The surface this binder covers is mostly helical, with a patch of leucines flanked by acidic side chains at one end and arginines, lysines and methionine-bearing loops toward the other. It belongs to 2-oxo-4-hydroxy-4-carboxy-5-ureidoimidazoline decarboxylase from Didymodactylos carnosus, and the 68-residue minibinder meets it mainly with its first and third helices. Nothing here is measured: every structure and every effect comes from a prediction model.

The target sequence: MTHSLTEINSLTEDEFVLLFGSIYEKTPSIAQQTWISCPFKSLTDLHEHMVDVVNHLSNDDKLKLIRSHPDLGSRMKMSSESVNEQSSLGLDRLTPDEYKQFQQINDEYKQKFGIPFICAVKHHKTREAILRAYEERLKHDTIDKEIEQALIEINQIAKFRLMDLVQE

The starting binder: NEFENETEEERAERFARIIERMEETFFELVEAYYEMGGELDLSEEELEALTPEEQLEFINFFRDYFAQ

Folding the sequences together gives this model.
Amino acid sequence: MTHSLTEINSLTEDEFVLLFGSIYEKTPSIAQQTWISCPFKSLTDLHEHMVDVVNHLSNDDKLKLIRSHPDLGSRMKMSSESVNEQSSLGLDRLTPDEYKQFQQINDEYKQKFGIPFICAVKHHKTREAILRAYEERLKHDTIDKEIEQALIEINQIAKFRLMDLVQE
Amino acid sequence: NEFENETEEERAERFARIIERMEETFFELVEAYYEMGGELDLSEEELEALTPEEQLEFINFFRDYFAQ
Repeated sequence: MTHSLTEINSLTEDEFVLLFGSIYEKTPSIAQQTWISCPFKSLTDLHEHMVDVVNHLSNDDKLKLIRSHPDLGSRMKMSSESVNEQSSLGLDRLTPDEYKQFQQINDEYKQKFGIPFICAVKHHKTREAILRAYEERLKHDTIDKEIEQALIEINQIAKFRLMDLVQE
Repeated sequence: NEFENETEEERAERFARIIERMEETFFELVEAYYEMGGELDLSEEELEALTPEEQLEFINFFRDYFAQ
């Protein structure tokens, strides 16, 4: 369900935070800060204001934001053994083997960097692209590079979530 | 602005309808998720007791999931 910009720009702070506070996991303060810039001219304008709020977070708050987002494996808690052919109505799903593979990716990444592996799945479009992204990110030498990349992925997830709420 | 002359009461009612539509969306997505073999660590009573904020968190989860 989407809302027009006119409707969004008519919201009180509390209403706006209710609708947009979950765009960033467990961090409704980003929506609170974004509302200050109301009215918004477009979905892109709204998203850019949210990204700006994220960019101005302290390093500690950036880490808190990253750690509040579910890693790829945690979002895939669905038991693949329970999936049947009737539920395959053209929706993409992980097989049991793919689920285990992504759990291993998450575990190895967390062991190396101490933060969850965050990936905007919709942006990467294929399982193979996600695996390549993982392999490249695992090569990074420092957590600073991975913090920067995780925030890029989080902001992309936020954009896709906004596309589900905001009428262009 | 189509809301320019709206009273405070009319505004609150409009927002309440927004929340009702989002709740309908939430339960539709829960059913789709279960049909695909998904599980939630919540009873039916716990699902019905979720706040709108909690429902929106699950809507985001389902939309991310179904887009994969």

Each variant carries one or more substitutions in the binder and is compared with the incumbent, the best design so far.

What does F15Y do in the binder's first helix? The predicted effect is strongly negative. F15 rests against the target's L11, E15, L18 and L19, whereas the tyrosine variant has no reliable placement on the target. The added hydroxyl probably suits this largely greasy patch poorly.

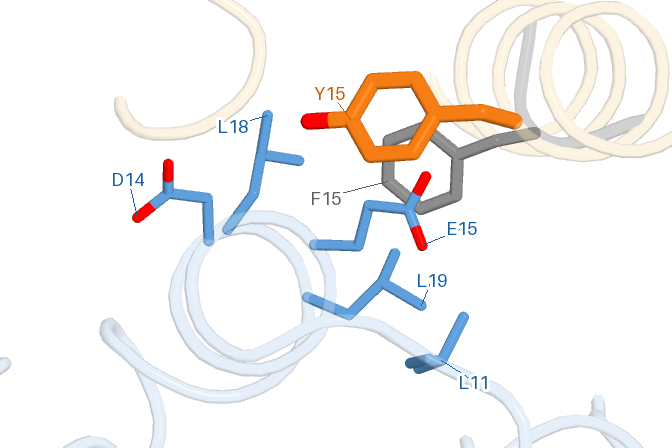
F15Y on the earlier pose, with the old side chain gray, the new one orange and target L11, E15, L18 and L19 blue. Throughout, dashed lines are the polar contacts of just the one model drawn; a bond that most other predictions lack is treated as absent in the text.

How does E2G+E39D+D64P fare? Its predicted effect is also strongly negative, and the model cannot settle on a complex. Binder E2 only grazes target T6 and binder E39 has no lasting contact, but D64 forms salt bridges with target R75 and R161. Proline removes that charge and tends to disrupt helices, making it the likeliest culprit, though the substitutions are not separated.

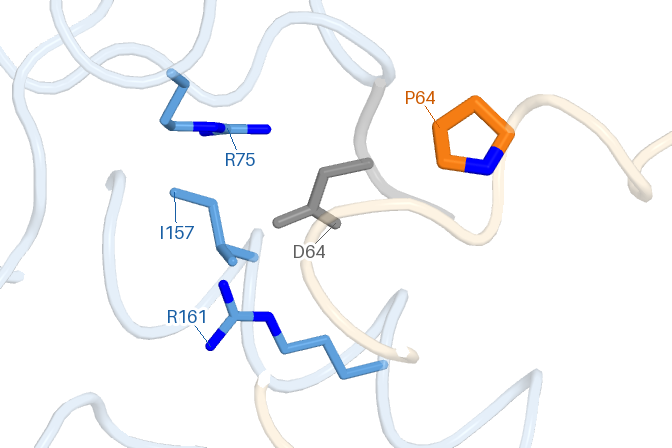
D64P on the earlier pose, beside target R75, I157 and R161.

What about F3S+R21W+G37M? Together they have a large negative predicted effect. In the incumbent, F3 lies against target T6 and E7, R21 leans on target M1, and the loop residue G37 brushes target S82. The variant yields no trustworthy pose. Lost aromatic packing, added bulk or a stiffer loop could each contribute.

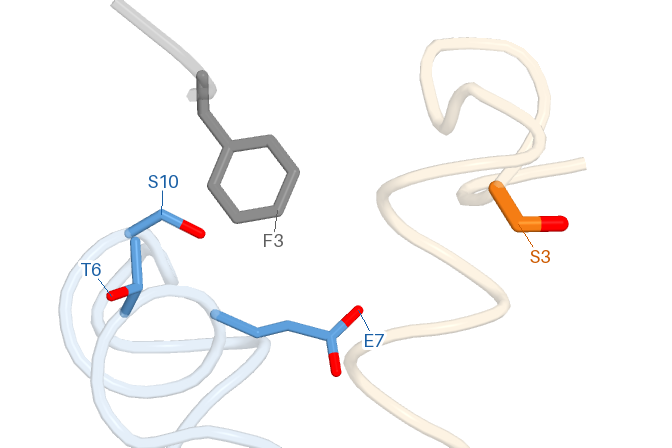
F3S on the earlier pose, near target T6, E7 and S10.

Can the binder take F15H? The prediction is sharply negative, with no dependable binding mode. Histidine keeps a flat ring but is smaller and more polar, so it presumably cannot replace phenylalanine against target L11, L18 and L19.

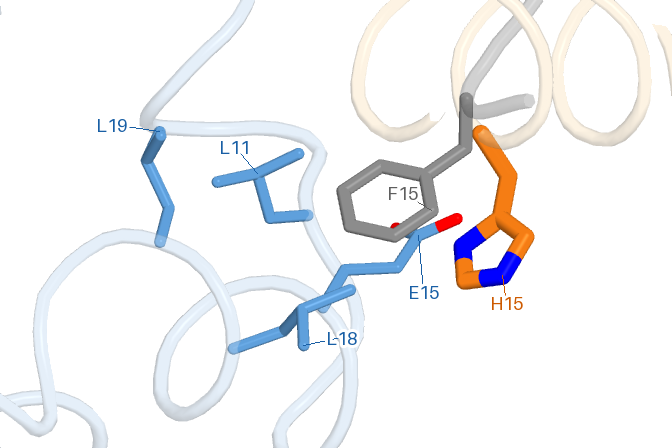
F15H among target L11, E15, L18 and L19.

What happens with E39M, in a binder loop? The predicted effect is negative. Neither side chain touches the target consistently, yet the binder shifts: its F61 gains packing on target K77, its Y65 hydrogen-bonds to target R93, and its E53 leaves target L18. These contacts do not explain why a change away from the interface hurts.

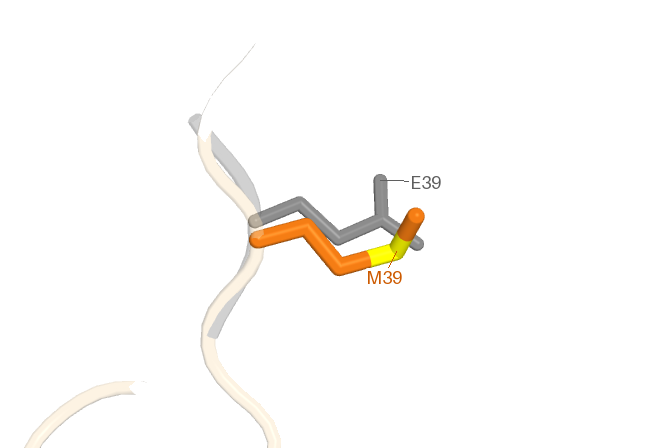
E39M, with the old binder laid onto the new pose and no target residue near enough to draw.

How does Y33K play out in the first helix? It has a strongly negative predicted effect. Binder Y33 sits against target M78, and with lysine the complex becomes uncertain. A flexible, charged side chain is plausibly a poorer partner for methionine than an aromatic ring.

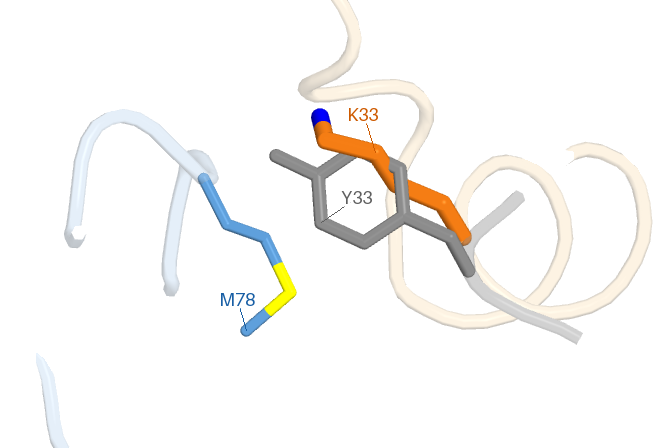
Y33K on the earlier pose, next to target M78.

What does the model make of F15L? Again the predicted effect is strongly negative, and no convincing pose emerges. Leucine is hydrophobic too, so greasiness alone seems insufficient. The patch around target L11, L18 and L19 appears to need the size and flat shape of phenylalanine as well.

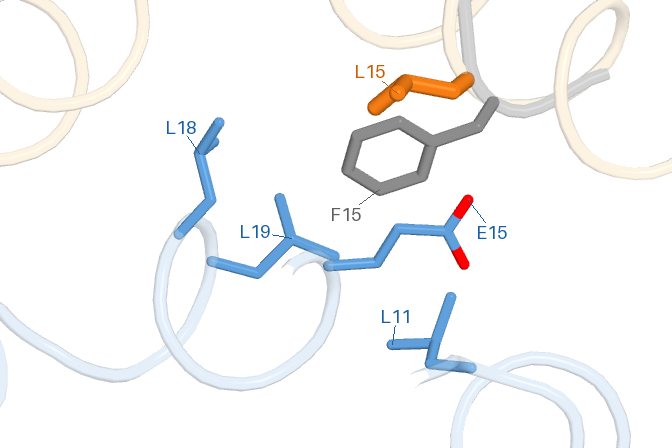
F15L on the earlier pose, facing target L11, E15, L18 and L19.

What follows from N60E, in the third helix? A large negative effect is predicted. Binder N60 hydrogen-bonds to both the side chain and backbone of target S22 and lies against target R161. Glutamate might seem a match for that arginine, but the variant finds no reliable pose, perhaps because it is longer and cannot donate a hydrogen bond.

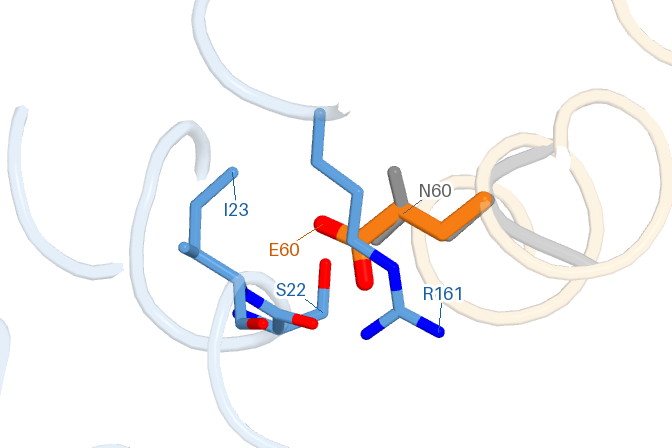
N60E on the earlier pose, with target S22, I23 and R161.

How much does R11I matter? The predicted effect is heavily negative. Binder R11 makes a salt bridge with target E15 and a hydrogen bond to the backbone of target S10. Isoleucine can do neither, which may be why the model no longer places the binder with confidence.

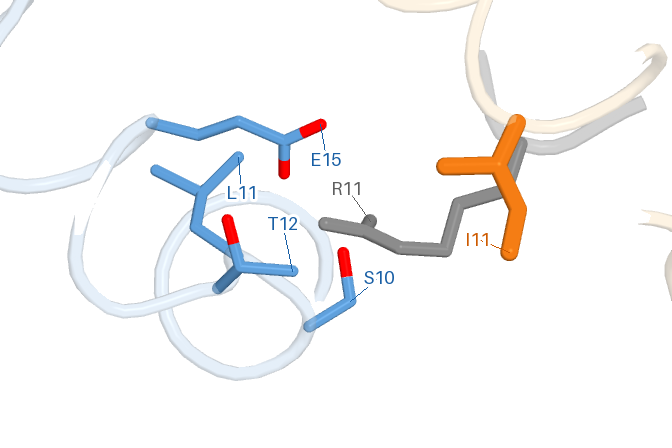
R11I on the earlier pose, beside target S10, L11, T12 and E15.

Where does E57Y leave the design? Far behind, with a strongly negative predicted effect and no settled pose. Binder E57 only skims target S22, so lost contacts offer little explanation. A bulky ring may simply be hard to accommodate here.

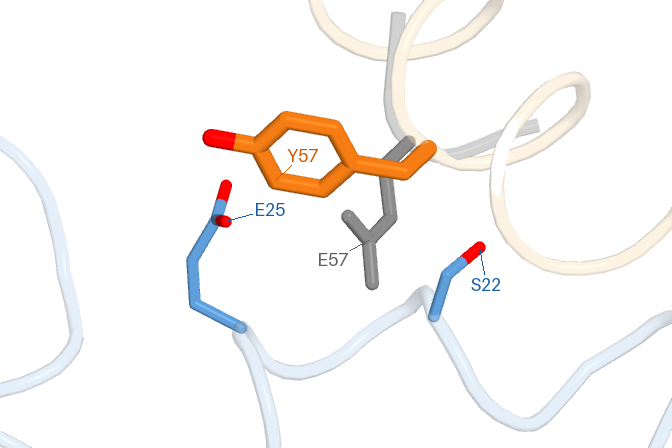
E57Y near target S22 and E25.

What is the result of I18Y? The predicted effect is negative. Binder I18 touches target H3 and L19, and tyrosine keeps both while reaching target M1. Elsewhere, binder Y65 gains target V121, but binder N60 loses its bond to the backbone of target S22, and binder E57 approaches the like-charged target E25. Those costs may outweigh the extra packing.

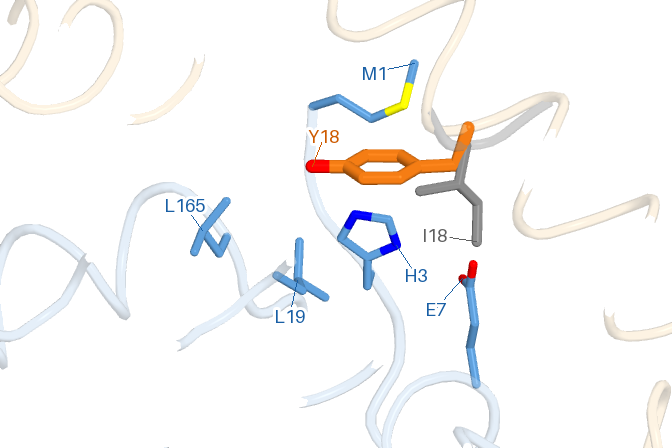
I18Y among target M1, H3, E7, L19 and L165.

And F15P? Its predicted effect is strongly negative, leaving no credible complex. Proline takes away the ring that covers the target's leucines and probably distorts the first helix too. Like tyrosine, histidine and leucine, it fails to reproduce phenylalanine's large, wholly nonpolar face.

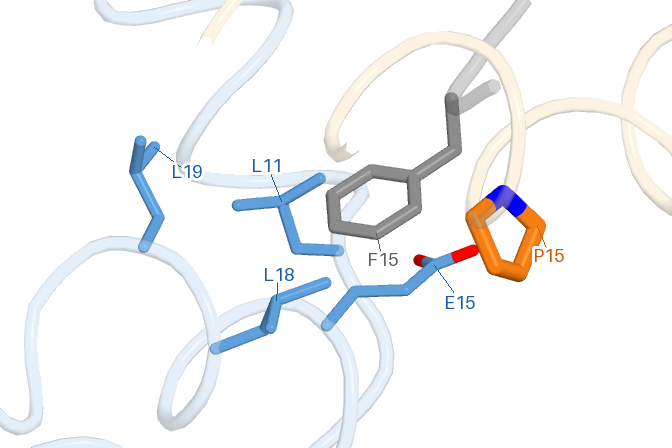
F15P opposite target L11, E15, L18 and L19.

What does Y65W do near the end of the third helix? The predicted effect is positive, and this variant becomes the incumbent. Tyrosine lies against target M78, while tryptophan, in a shifted pose, reaches target L94, F102 and V121. Binder Y33 and F61 also pick up target M76. The larger ring likely helps by covering more hydrophobic surface.

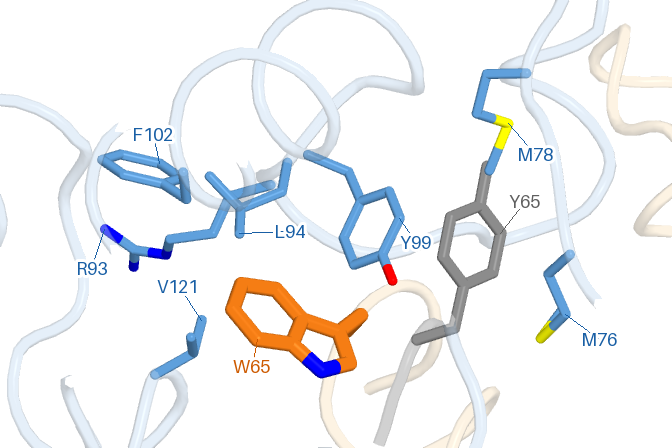
Y65W with target M76, M78, R93, L94, Y99, F102 and V121.

With W65 in place, how does N60Q perform? The prediction is strongly negative. Glutamine still touches target R161 but loses the hydrogen bond to target S22. As the pose moves, binder R63 bonds to the backbone of target D164, while binder I18 leaves target L19 and binder Y33 and F61 leave target M76. As with glutamate, the longer chain may put its polar tip in the wrong place.

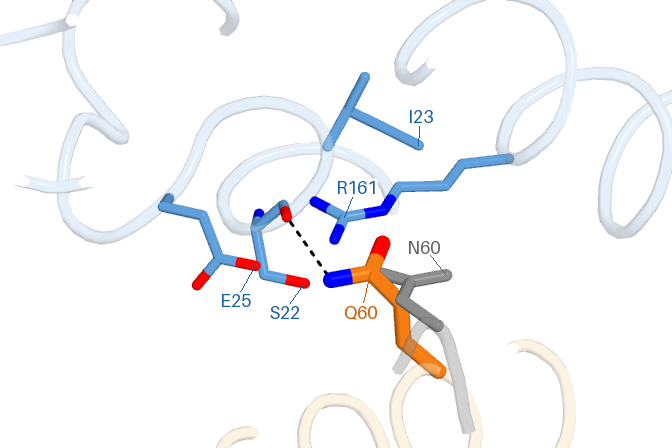
N60Q beside target S22, I23, E25 and R161.

What comes of F15Y+M22I+F66L? The combined predicted effect is strongly negative. Binder Y15 keeps target E15 and L18 but trades L11 and L19 for D14. Binder position 22 moves from target M1 to L18, and position 66 gives up target M78 to barely reach L89. In the shifted pose, binder F3 loses target T6 and E7, and binder R14 switches its salt bridge from target E7 to E15. F15Y is the main suspect, given its earlier result alone, but the others may contribute.

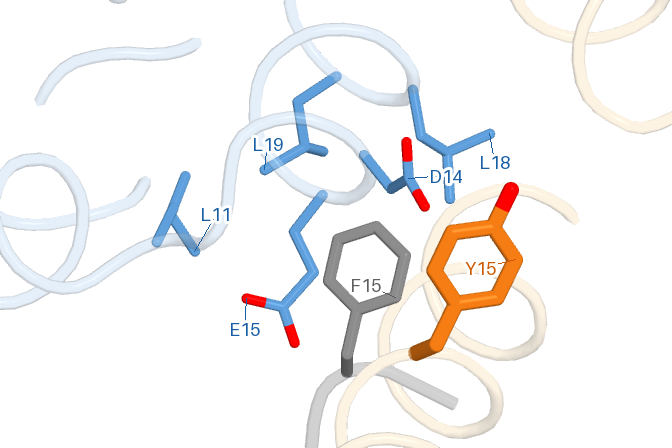
F15Y with target L11, D14, E15, L18 and L19.

How does D64E compare? Its predicted effect is positive, and it joins W65 in the incumbent. After Y65W, binder D64 pairs only with target R161 and sits near the like-charged target E25. Glutamate bridges both R75 and R161 without that close approach. The pose shifts, costing binder Y33 and F61 their contact with target M76 and binder R63 a backbone hydrogen bond to target K122, but the longer acidic reach apparently more than compensates.

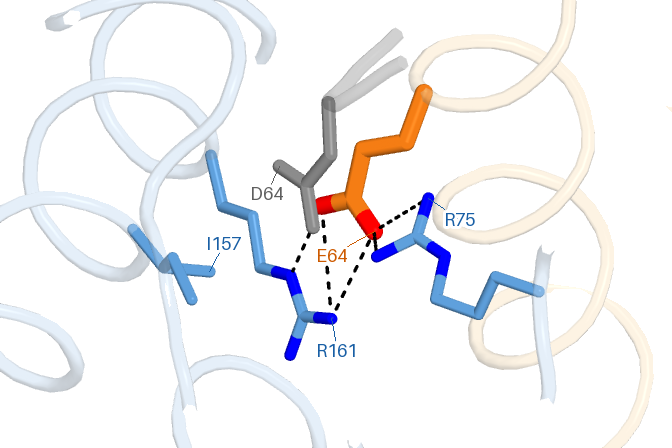
D64E beside target R75, I157 and R161.

What does M22I+F58Y+N60H bring? The predicted effect is positive, and all three substitutions are kept. Binder I22 touches target M1, where methionine has no steady contact in the incumbent, while position 58 stays without a lasting target partner. H60 loses the bond to the backbone of target S22 but keeps the one to its side chain, and packs against target S22, R161 and L165. Binder Q68 gains target M76, and binder F15 loses target L19. Histidine's compact ring may combine hydrogen bonding and packing in a way glutamate and glutamine cannot, but no substitution can be credited alone.

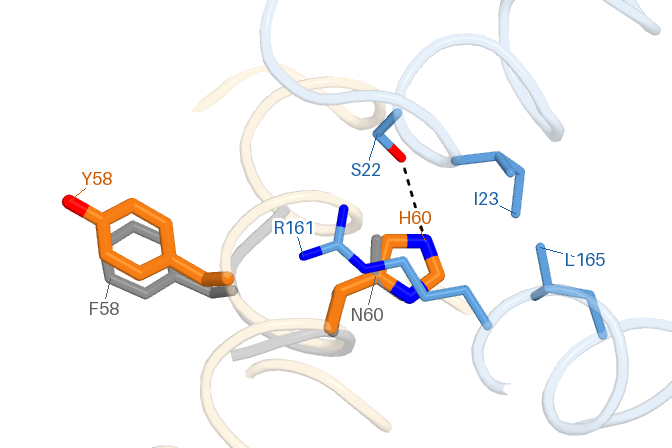
N60H and F58Y, with target S22, I23, R161 and L165.

The best design overall thus carries M22I+F58Y+N60H+D64E+Y65W. It is predicted to be far better than the start, with a confidently modelled interface.

Its sequence: NEFENETEEERAERFARIIERIEETFFELVEAYYEMGGELDLSEEELEALTPEEQLEYIHFFREWFAQ

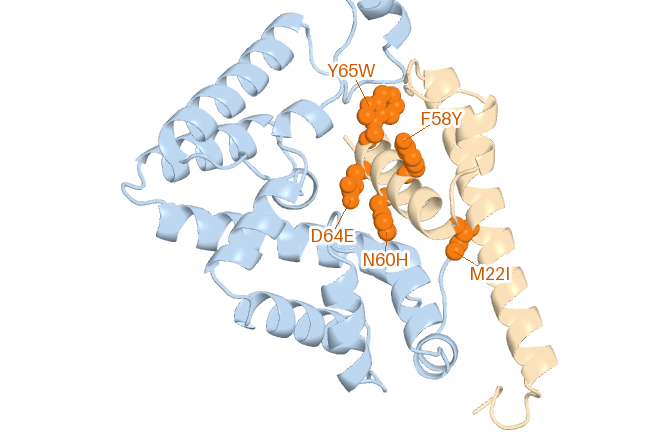
The final complex, with the target pale blue, the binder pale orange and side chains that differ from the start as orange spheres.

What does this target want from a binder? The predictions favor phenylalanine at binder position 15, against target L11, E15 and L18, with binder I19 and L56 adding hydrophobic cover nearby. Around that patch, binder R11 and R14 pair with target E15 and E7, binder F3 covers target T6 and E7, and isoleucine is preferred to tyrosine at position 18.

On the third helix, they favor a compact hydrogen-bonding residue at 60, histidine or asparagine, for target S22, and glutamate at 64 for target R75 and R161. Tryptophan is favored at 65, although its partners vary with the pose and it ends up against target K77.

The predictions argue against any tested replacement of binder F15, glutamate or glutamine at 60, isoleucine at 11, lysine at 33 and proline in the contacting helices. They also counsel care where the binder has little or no target contact, since E39M and E57Y both have negative predicted effects.